Researcher: The target is a chalcone isomerase family protein from Sideroxydans sp.

Target sequence: MNKILWAVCGLLLSLNANARDVADVRVAEAAQVSGHSLQLNGAGTRTKVIIDVYVGALYLESRMTSAEAVLADKGVKRVALHMLYGMKSAKLLDAFKKGLEENHSAAELAALDGGMKKFFAIFDSVSGVSPGDTIFLDYLPAIGTKVIINGKERGVVEGADVNRALLKIWLGENPVEKSLKKDMLGLN

Starting binder: SREEELAELVKQMVKAEVDDEEARVAIRKKLNQMPGLSEGEKDRLAPELMVRFREQRAAYRAAQ

Predicted complex (target, then binder):
């Protein structure tokens, strides 16, 4: 009797090995991005003061624990944001802009201006996000950064430099949150 | 202490440059986490903390 119950519990734990819970979000351990198999590199919670804003997850083709390795990697990537706090698109864009400004010089931002304007314009078609919504930033080397909101493709912005700049919001020298950077790099 | 925790919350909200809506949510969340406060006490304290936040935010912005 007890051995059967123990075996069932062990099996259930094994079946859950393909996802983990971060805050109130179940984060998949793997993702398919345009036919490419990615693995969860790490995930953590963005907390603004005491407000949980989202769970951020980084998916890579192979595990990497340094920001420099991820930023130099030319492979397919996903940044997944699982929203915990609702915000209008203008506020979401302000958060992206602040993260970019904290991690780039004025000259670097000027060089990225065209790509960043295209990125921000993708959000013109959405009024905002609510708790439970997802935002995926999928990098595909031949295409650029694909923006997917709640499973719907919203647009694409070309350029490895644009994707690298977006990654620095979480992985740069002045990340949005140092603990989230460590979590996304699998460092804990 | 309670006052030290609330003062620290206001300081953190100013440093994080939260807007008024975020501040109201954070203040209410913090008051709900504190033992021994009635709903009436929370309803009195929340607007007082918003005033403190707005004053400190204004001072912070003027120093930038």
């Amino acid at each position: 009797m007890n051995k059967i119950l123990w075996a069932v519990c062990g099996l259930l734990l094994s079946l859950n090995a393909n996802a983990r819970d971060v805050a109130d979000v179940r984060v998949a351990e793997a993702a398919q991005v345009s036919g490419h198999s990615l693995q969860l590199n790490g995930a953590g919670t963005r907390t603004k003061v005491i407000i949980d804003v989202y769970v951020g997850a980084l998916y890579l083709e192979s595990r990497m624990t340094s920001a420099e390795a991820v930023l130099a990697d030319k492979g397919v990537k996903r940044v997944a944001l699982h929203m915990l706090y609702g915000m209008k698109s203008a506020k979401l864009l302000d958060a992206f802009k602040k993260g970019l400004e904290e991690n780039h010089s004025a000259a670097e931002l000027a060089a990225l201006d065209g790509g960043m304007k295209k990125f921000f314009a993708i959000f013109d078609s959405v009024s905002g996000v609510s708790p439970g919504d997802t935002i995926f930033l999928d990098y595909l080397p031949a295409i650029g950064t694909k923006v997917i909101i709640n499973g719907k493709e919203r647009g694409v912005v070309e350029g490895a430099d644009v994707n690298r700049a977006l990654l620095k919001i979480w992985l740069g020298e002045n990340p949005v949150e140092k603990s989230l950077k460590k979590d996304m790099l699998g460092l804990n | 202490s309670r006052e030290e925790e609330l003062a620290e919350l206001v300081k953190q909200m100013v440093k994080a440059e939260v807007d008024d809506e975020e501040a109201r949510v954070a203040i209410r969340k913090k008051l709900n986490q504190m033992p021994g406060l009635s709903e009436g006490e929370k309803d009195r304290l929340a607007p007082e903390l918003m005033v403190r936040f707005r004053e400190q935010r204004a001072a912070y912005r003027a120093a930038q």

Modeller: All structures and binding changes here are computed predictions, not measurements.

Researcher: Can you tell me whether p.Ala16Ile + p.Glu17Tyr damages the binder's interface with the target?

Modeller: Yes, predicted binding suffers badly. Ala16, in the binder's first helix, only grazes target Lys48 and Val49, whereas Ile16 presses against both. In the adjoining loop, Tyr17 makes a backbone hydrogen bond to Lys48, which Glu17 merely brushed. But binder Glu22 and Lys30 lose touch with target Ile51 and Ile50, respectively. The added bulk may shift the binder, though neither mutation can be singled out.

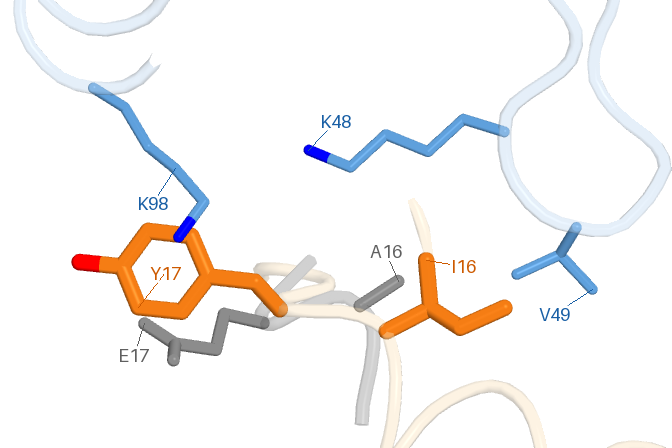
The p.Ala16Ile + p.Glu17Tyr sites with target Lys48, Val49 and Lys98, showing old side chains in gray, new ones in orange and target residues in blue. Only one of the repeated predictions is pictured each time, with dashes for its possible hydrogen bonds; the text counts only contacts that most of the models share.

Researcher: How does p.Lys29Leu + p.Asn32Asp look for binding?

Modeller: Promising: predicted binding improves, and this design becomes the current lead. Lys29, in the binder's second helix, lay against target Ile50 and hydrogen-bonded to its backbone. Leu29 gives up that bond but touches both Ile50 and Ile51, while binder Glu22 loses contact with Ile51. Neither Asn32 nor Asp32 steadily contacts the target. Leucine plausibly suits this hydrophobic patch, but the gain belongs to the pair.

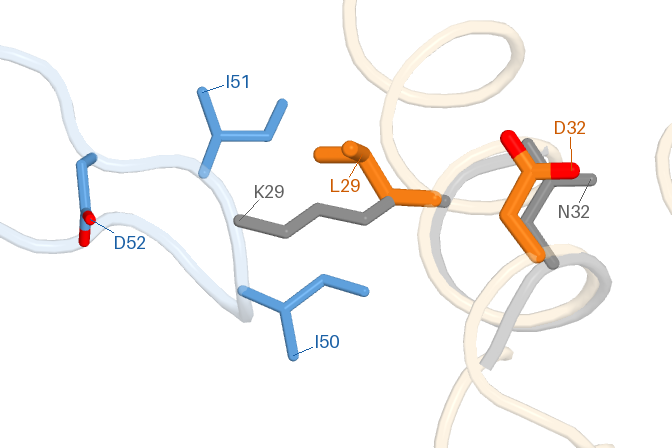
The p.Lys29Leu + p.Asn32Asp sites with target Ile50, Ile51 and Asp52.

Researcher: Is the p.Ala16Ile + p.Val25Ile variant a stronger binder than that lead?

Modeller: No, it's predicted to be much weaker. Ile16 again leans into target Lys48 and Val49. In the second helix, Ile25 meets target Ile51 and Tyr85 just as Val25 did. The contacts don't explain the drop, though Ile16 now features in both failing designs.

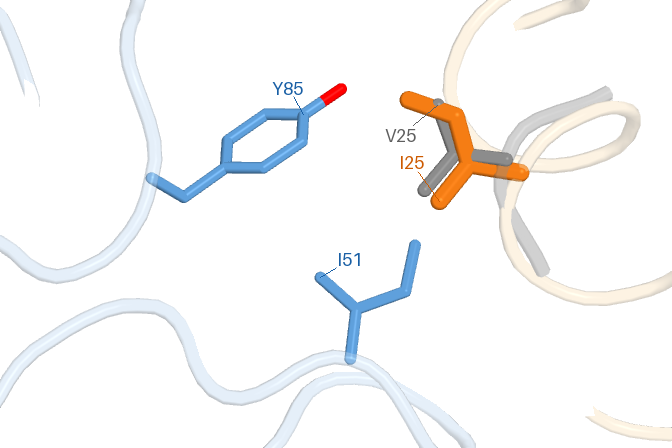
The p.Val25Ile site with target Ile51 and Tyr85.

Researcher: Would p.Glu21Trp be preferred over the current lead?

Modeller: No, the lead is expected to bind far better. Glu21, in the binder's second helix, only skims target Tyr85, and the tryptophan variant cannot be placed reliably on the target. The large ring may not fit, or the lost negative charge may matter near the target's lysines.

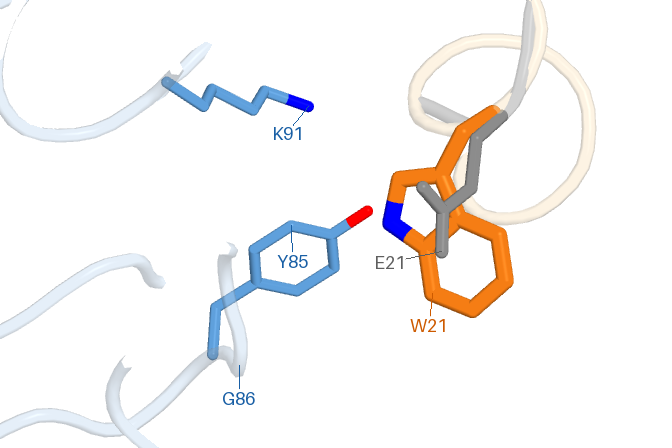
The p.Glu21Trp variant laid onto the earlier pose, with target Tyr85, Gly86 and Lys91.

Researcher: Does p.Asp19Asn + p.Glu22Asp hold onto the target as well as the lead does?

Modeller: No, its predicted hold is far poorer. In the lead, Asp19 in the binder's loop forms a salt bridge with target Lys91. Glu22, in the second helix, bridges to target Lys48 and Lys91 and rests against both, as well as Tyr85. The variant has no dependable bound position. Asparagine removes a charge and aspartate shortens the reach, so either could disrupt this network.

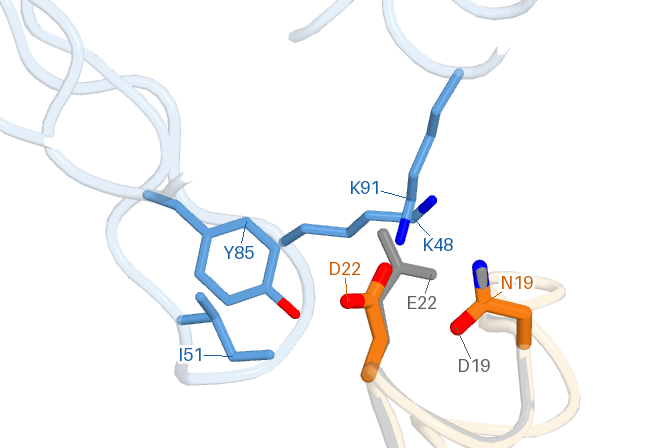
The p.Asp19Asn + p.Glu22Asp variant laid onto the earlier pose, with target Lys48, Ile51, Tyr85 and Lys91.

Researcher: Does p.Ala16Trp damage the interface?

Modeller: Yes, binding likely suffers greatly. Trp16 lies against target Lys48 and Val49, which alanine hardly reached, but binder Glu22 no longer rests against target Lys91. This mutation comes alone, so bulk at position 16 appears sufficient to do harm, perhaps by levering the binder out of place.

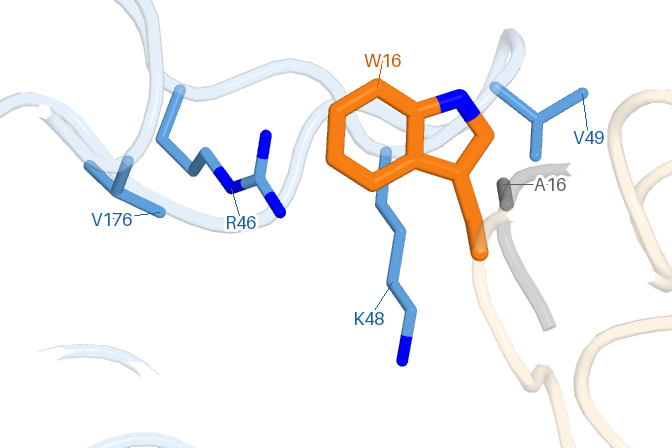
The p.Ala16Trp site with target Arg46, Lys48, Val49 and Val176.

Researcher: How does p.Ala16Leu + p.Leu29Ala look?

Modeller: Poor; predicted binding deteriorates sharply, and the binder's placement becomes uncertain. Leucine adds bulk beside target Lys48 and Val49, while alanine removes most of the side chain that covered target Ile50 and Ile51. Both could contribute, and the result fits the other enlargements of binder Ala16.

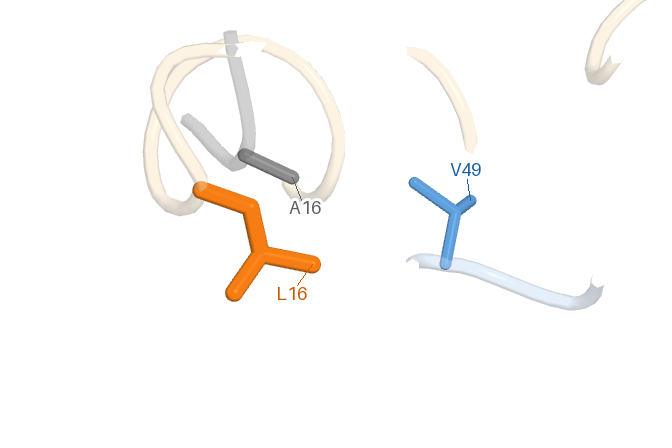
The p.Ala16Leu site with target Val49.

Researcher: Is p.Val18Ile + p.Ala26Ile a stronger binder?

Modeller: No, it's modelled as weaker. In the binder's loop, Ile18 keeps valine's contact with target Lys48. In the second helix, Ala26 touched target Ile51, and Ile26 extends to Val49 and Ile50 too. However, binder Glu22 stops nestling against Lys48, and binder Leu29 leaves Ile51. The new contacts may come at their neighbours' expense, though I can't separate the mutations.

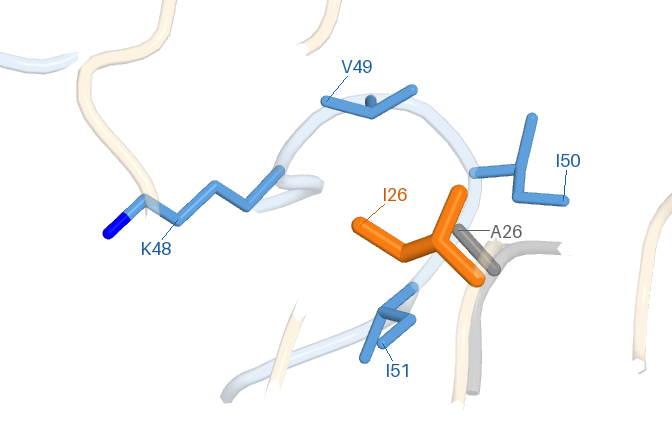
The p.Ala26Ile site with target Lys48, Val49, Ile50 and Ile51.

Researcher: Would p.Asp19Lys be preferred over the current lead for engaging the target?

Modeller: No, the lead binds far better in the predictions. Binder Asp19 paired with target Lys91, and the lysine variant finds no convincing way to dock. Reversing the charge probably turns attraction into repulsion.

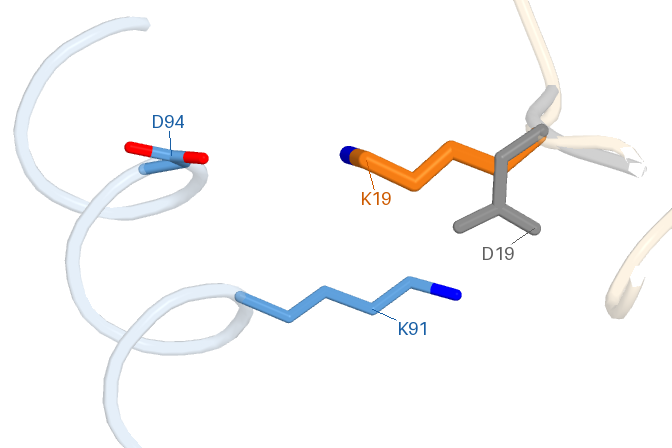
The p.Asp19Lys variant laid onto the earlier pose, with target Lys91 and Asp94.

Researcher: Does p.Glu22Lys still hold onto the target as well?

Modeller: No, it's expected to hold on much less well, and no trustworthy complex emerges. Binder Glu22 bridged to target Lys48 and Lys91. Lysine cannot make those salt bridges and would bring another positive charge between them.

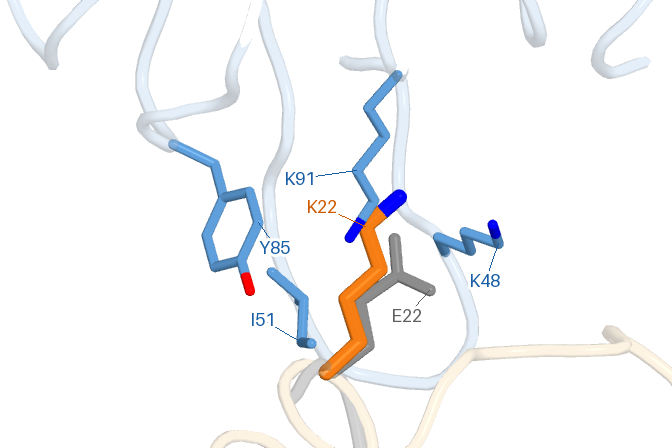
The p.Glu22Lys variant laid onto the earlier pose, with target Lys48, Ile51, Tyr85 and Lys91.

Researcher: Can you tell me whether p.Asp19Glu + p.Ala26Glu damages the interface?

Modeller: Yes, predicted binding suffers severely, leaving the bound arrangement unresolved. Binder Glu19 keeps the charge that paired with target Lys91 but is longer, which may spoil the geometry. Binder Glu26 puts a carboxylate where alanine met the hydrophobic target Ile51, and burying a charge is generally costly. Either could be responsible.

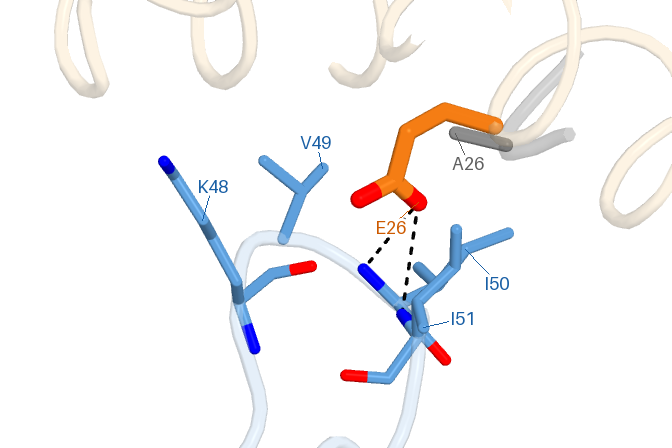
The p.Ala26Glu site with target Lys48, Val49, Ile50 and Ile51.

Researcher: How does p.Glu22Ala look for binding?

Modeller: Poor; computed binding falls steeply, with no reliable placement. Alanine can neither bridge to target Lys48 and Lys91 nor cover Tyr85 as glutamate did. It adds no repulsion or bulk, which suggests that binder Glu22's own interactions are needed.

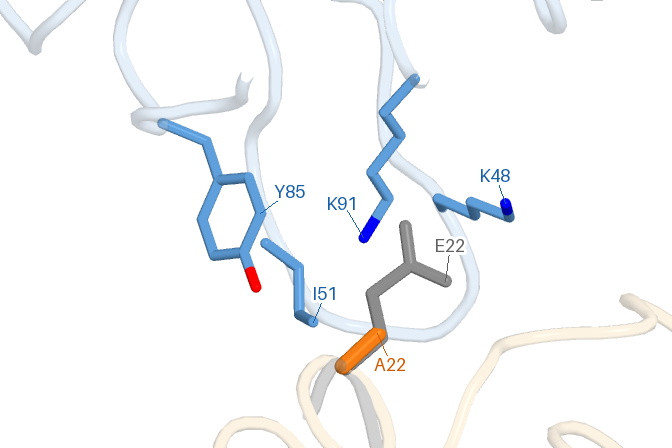
The p.Glu22Ala variant laid onto the earlier pose, with target Lys48, Ile51, Tyr85 and Lys91.

Researcher: Is p.Gln12Glu a stronger binder?

Modeller: No, it's predicted to bind about as well, so the lead stays. Gln12, in the binder's first helix, only brushes target Val49, and Glu12 does the same. This position seems peripheral enough to tolerate a charge.

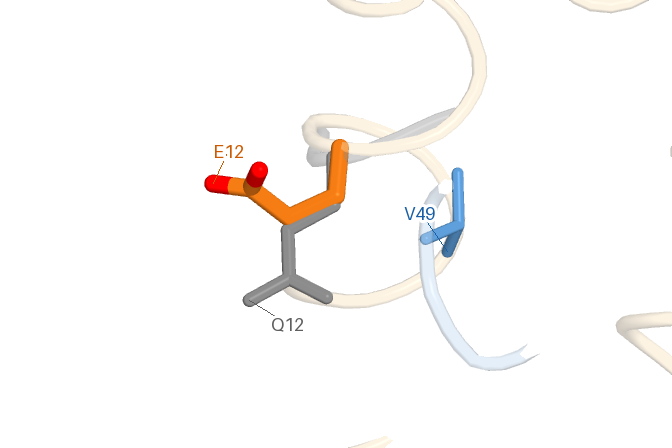
The p.Gln12Glu site with target Val49.

Researcher: Would p.Met13Ile + p.Leu29Tyr be preferred over the current lead?

Modeller: No, the lead is expected to bind far better. In the first helix, Ile13 loses methionine's contact with target Val49. Tyr29 keeps leucine's contacts with target Ile50 and Ile51, reaches Tyr85 and hydrogen-bonds to the backbone of Asp52. Binder Gln12 and Ala26 also gain contact with Ile50, and binder Ala16 with Val49. But binder Asp19 loses its salt bridge to target Lys91, and binder Val18 and Glu22 no longer rest against Lys48. Together, the mutations seem to draw the binder toward the hydrophobic patch at the cost of its grip on the lysines.

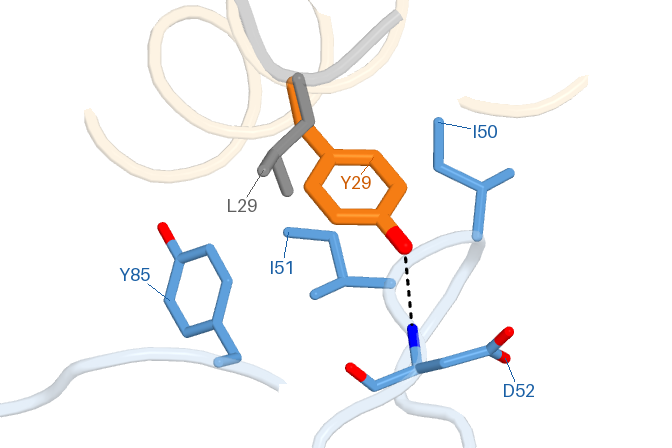
The p.Leu29Tyr site, with the old binder laid onto the new pose, and target Ile50, Ile51, Asp52 and Tyr85.

Researcher: Does p.Val18Phe hold onto the target as well as the lead does?

Modeller: Yes, and it's predicted to hold even better, so it becomes the current lead. Binder Val18 met only target Lys48, whereas Phe18 spreads across Lys48, Val49 and Ile51. Binder Gln12 settles against Val49 and Ala26 against Ile50. Binder Met13, Glu22 and Leu29 give up close packing with Val49, Lys48 and Ile50, respectively, but the salt bridges survive. From the loop, the flat ring seems able to cover hydrophobic surface without breaking the charge pairs.

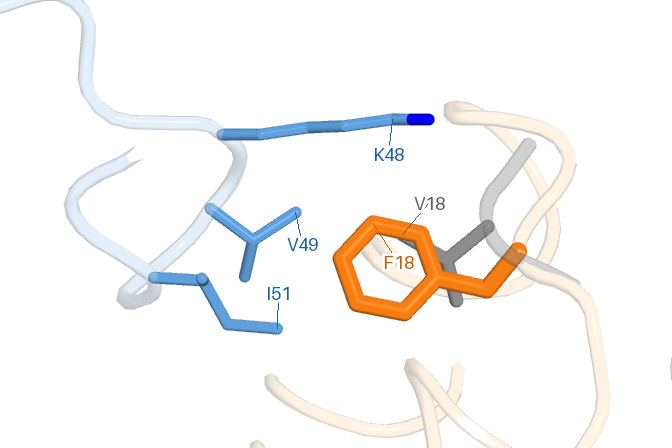
The p.Val18Phe site with target Lys48, Val49 and Ile51.

Researcher: Which design is best overall?

Modeller: The one carrying p.Val18Phe + p.Lys29Leu + p.Asn32Asp. It is predicted to bind far better than the starting binder, with a confidently modelled interface.

Final sequence: SREEELAELVKQMVKAEFDDEEARVAIRLKLDQMPGLSEGEKDRLAPELMVRFREQRAAYRAAQ

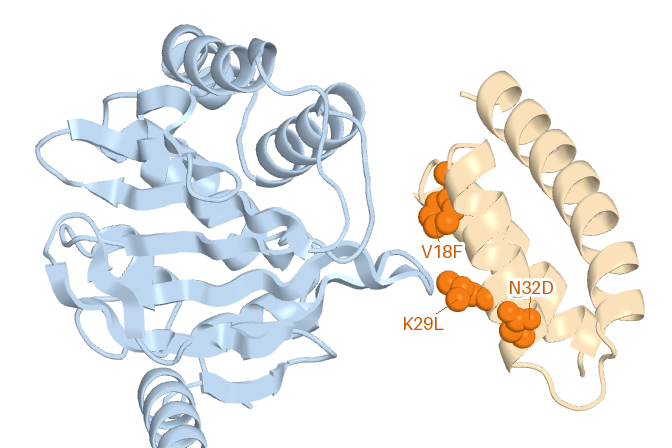
The final complex, with the target in pale blue, the binder in pale orange and side chains that differ from the start as orange spheres.

Researcher: What does this target want from a binder?

Modeller: The predictions favor acidic side chains for its lysines and well-fitted hydrophobic ones for the neighbouring patch. Binder Asp19 pairs with target Lys91, and binder Glu22 with both Lys48 and Lys91. Every design that alters either acid fares far worse.

On the hydrophobic side, they favor an aromatic ring at binder position 18, over target Lys48, Val49 and Ile51. Binder Leu9 meets target Ile50, Val25 meets Ile51 and Tyr85, and the small Ala26 meets Ile50 and Ile51. Leu29 with Asp32 is favored as a pair, although neither is among the final design's steady contacts.

The predictions argue against enlarging binder Ala16, putting tryptophan at 21 or placing a positive charge at 19 or 22. More tentatively, they discourage bulk or charge at 26, and extra contacts that cost a salt bridge.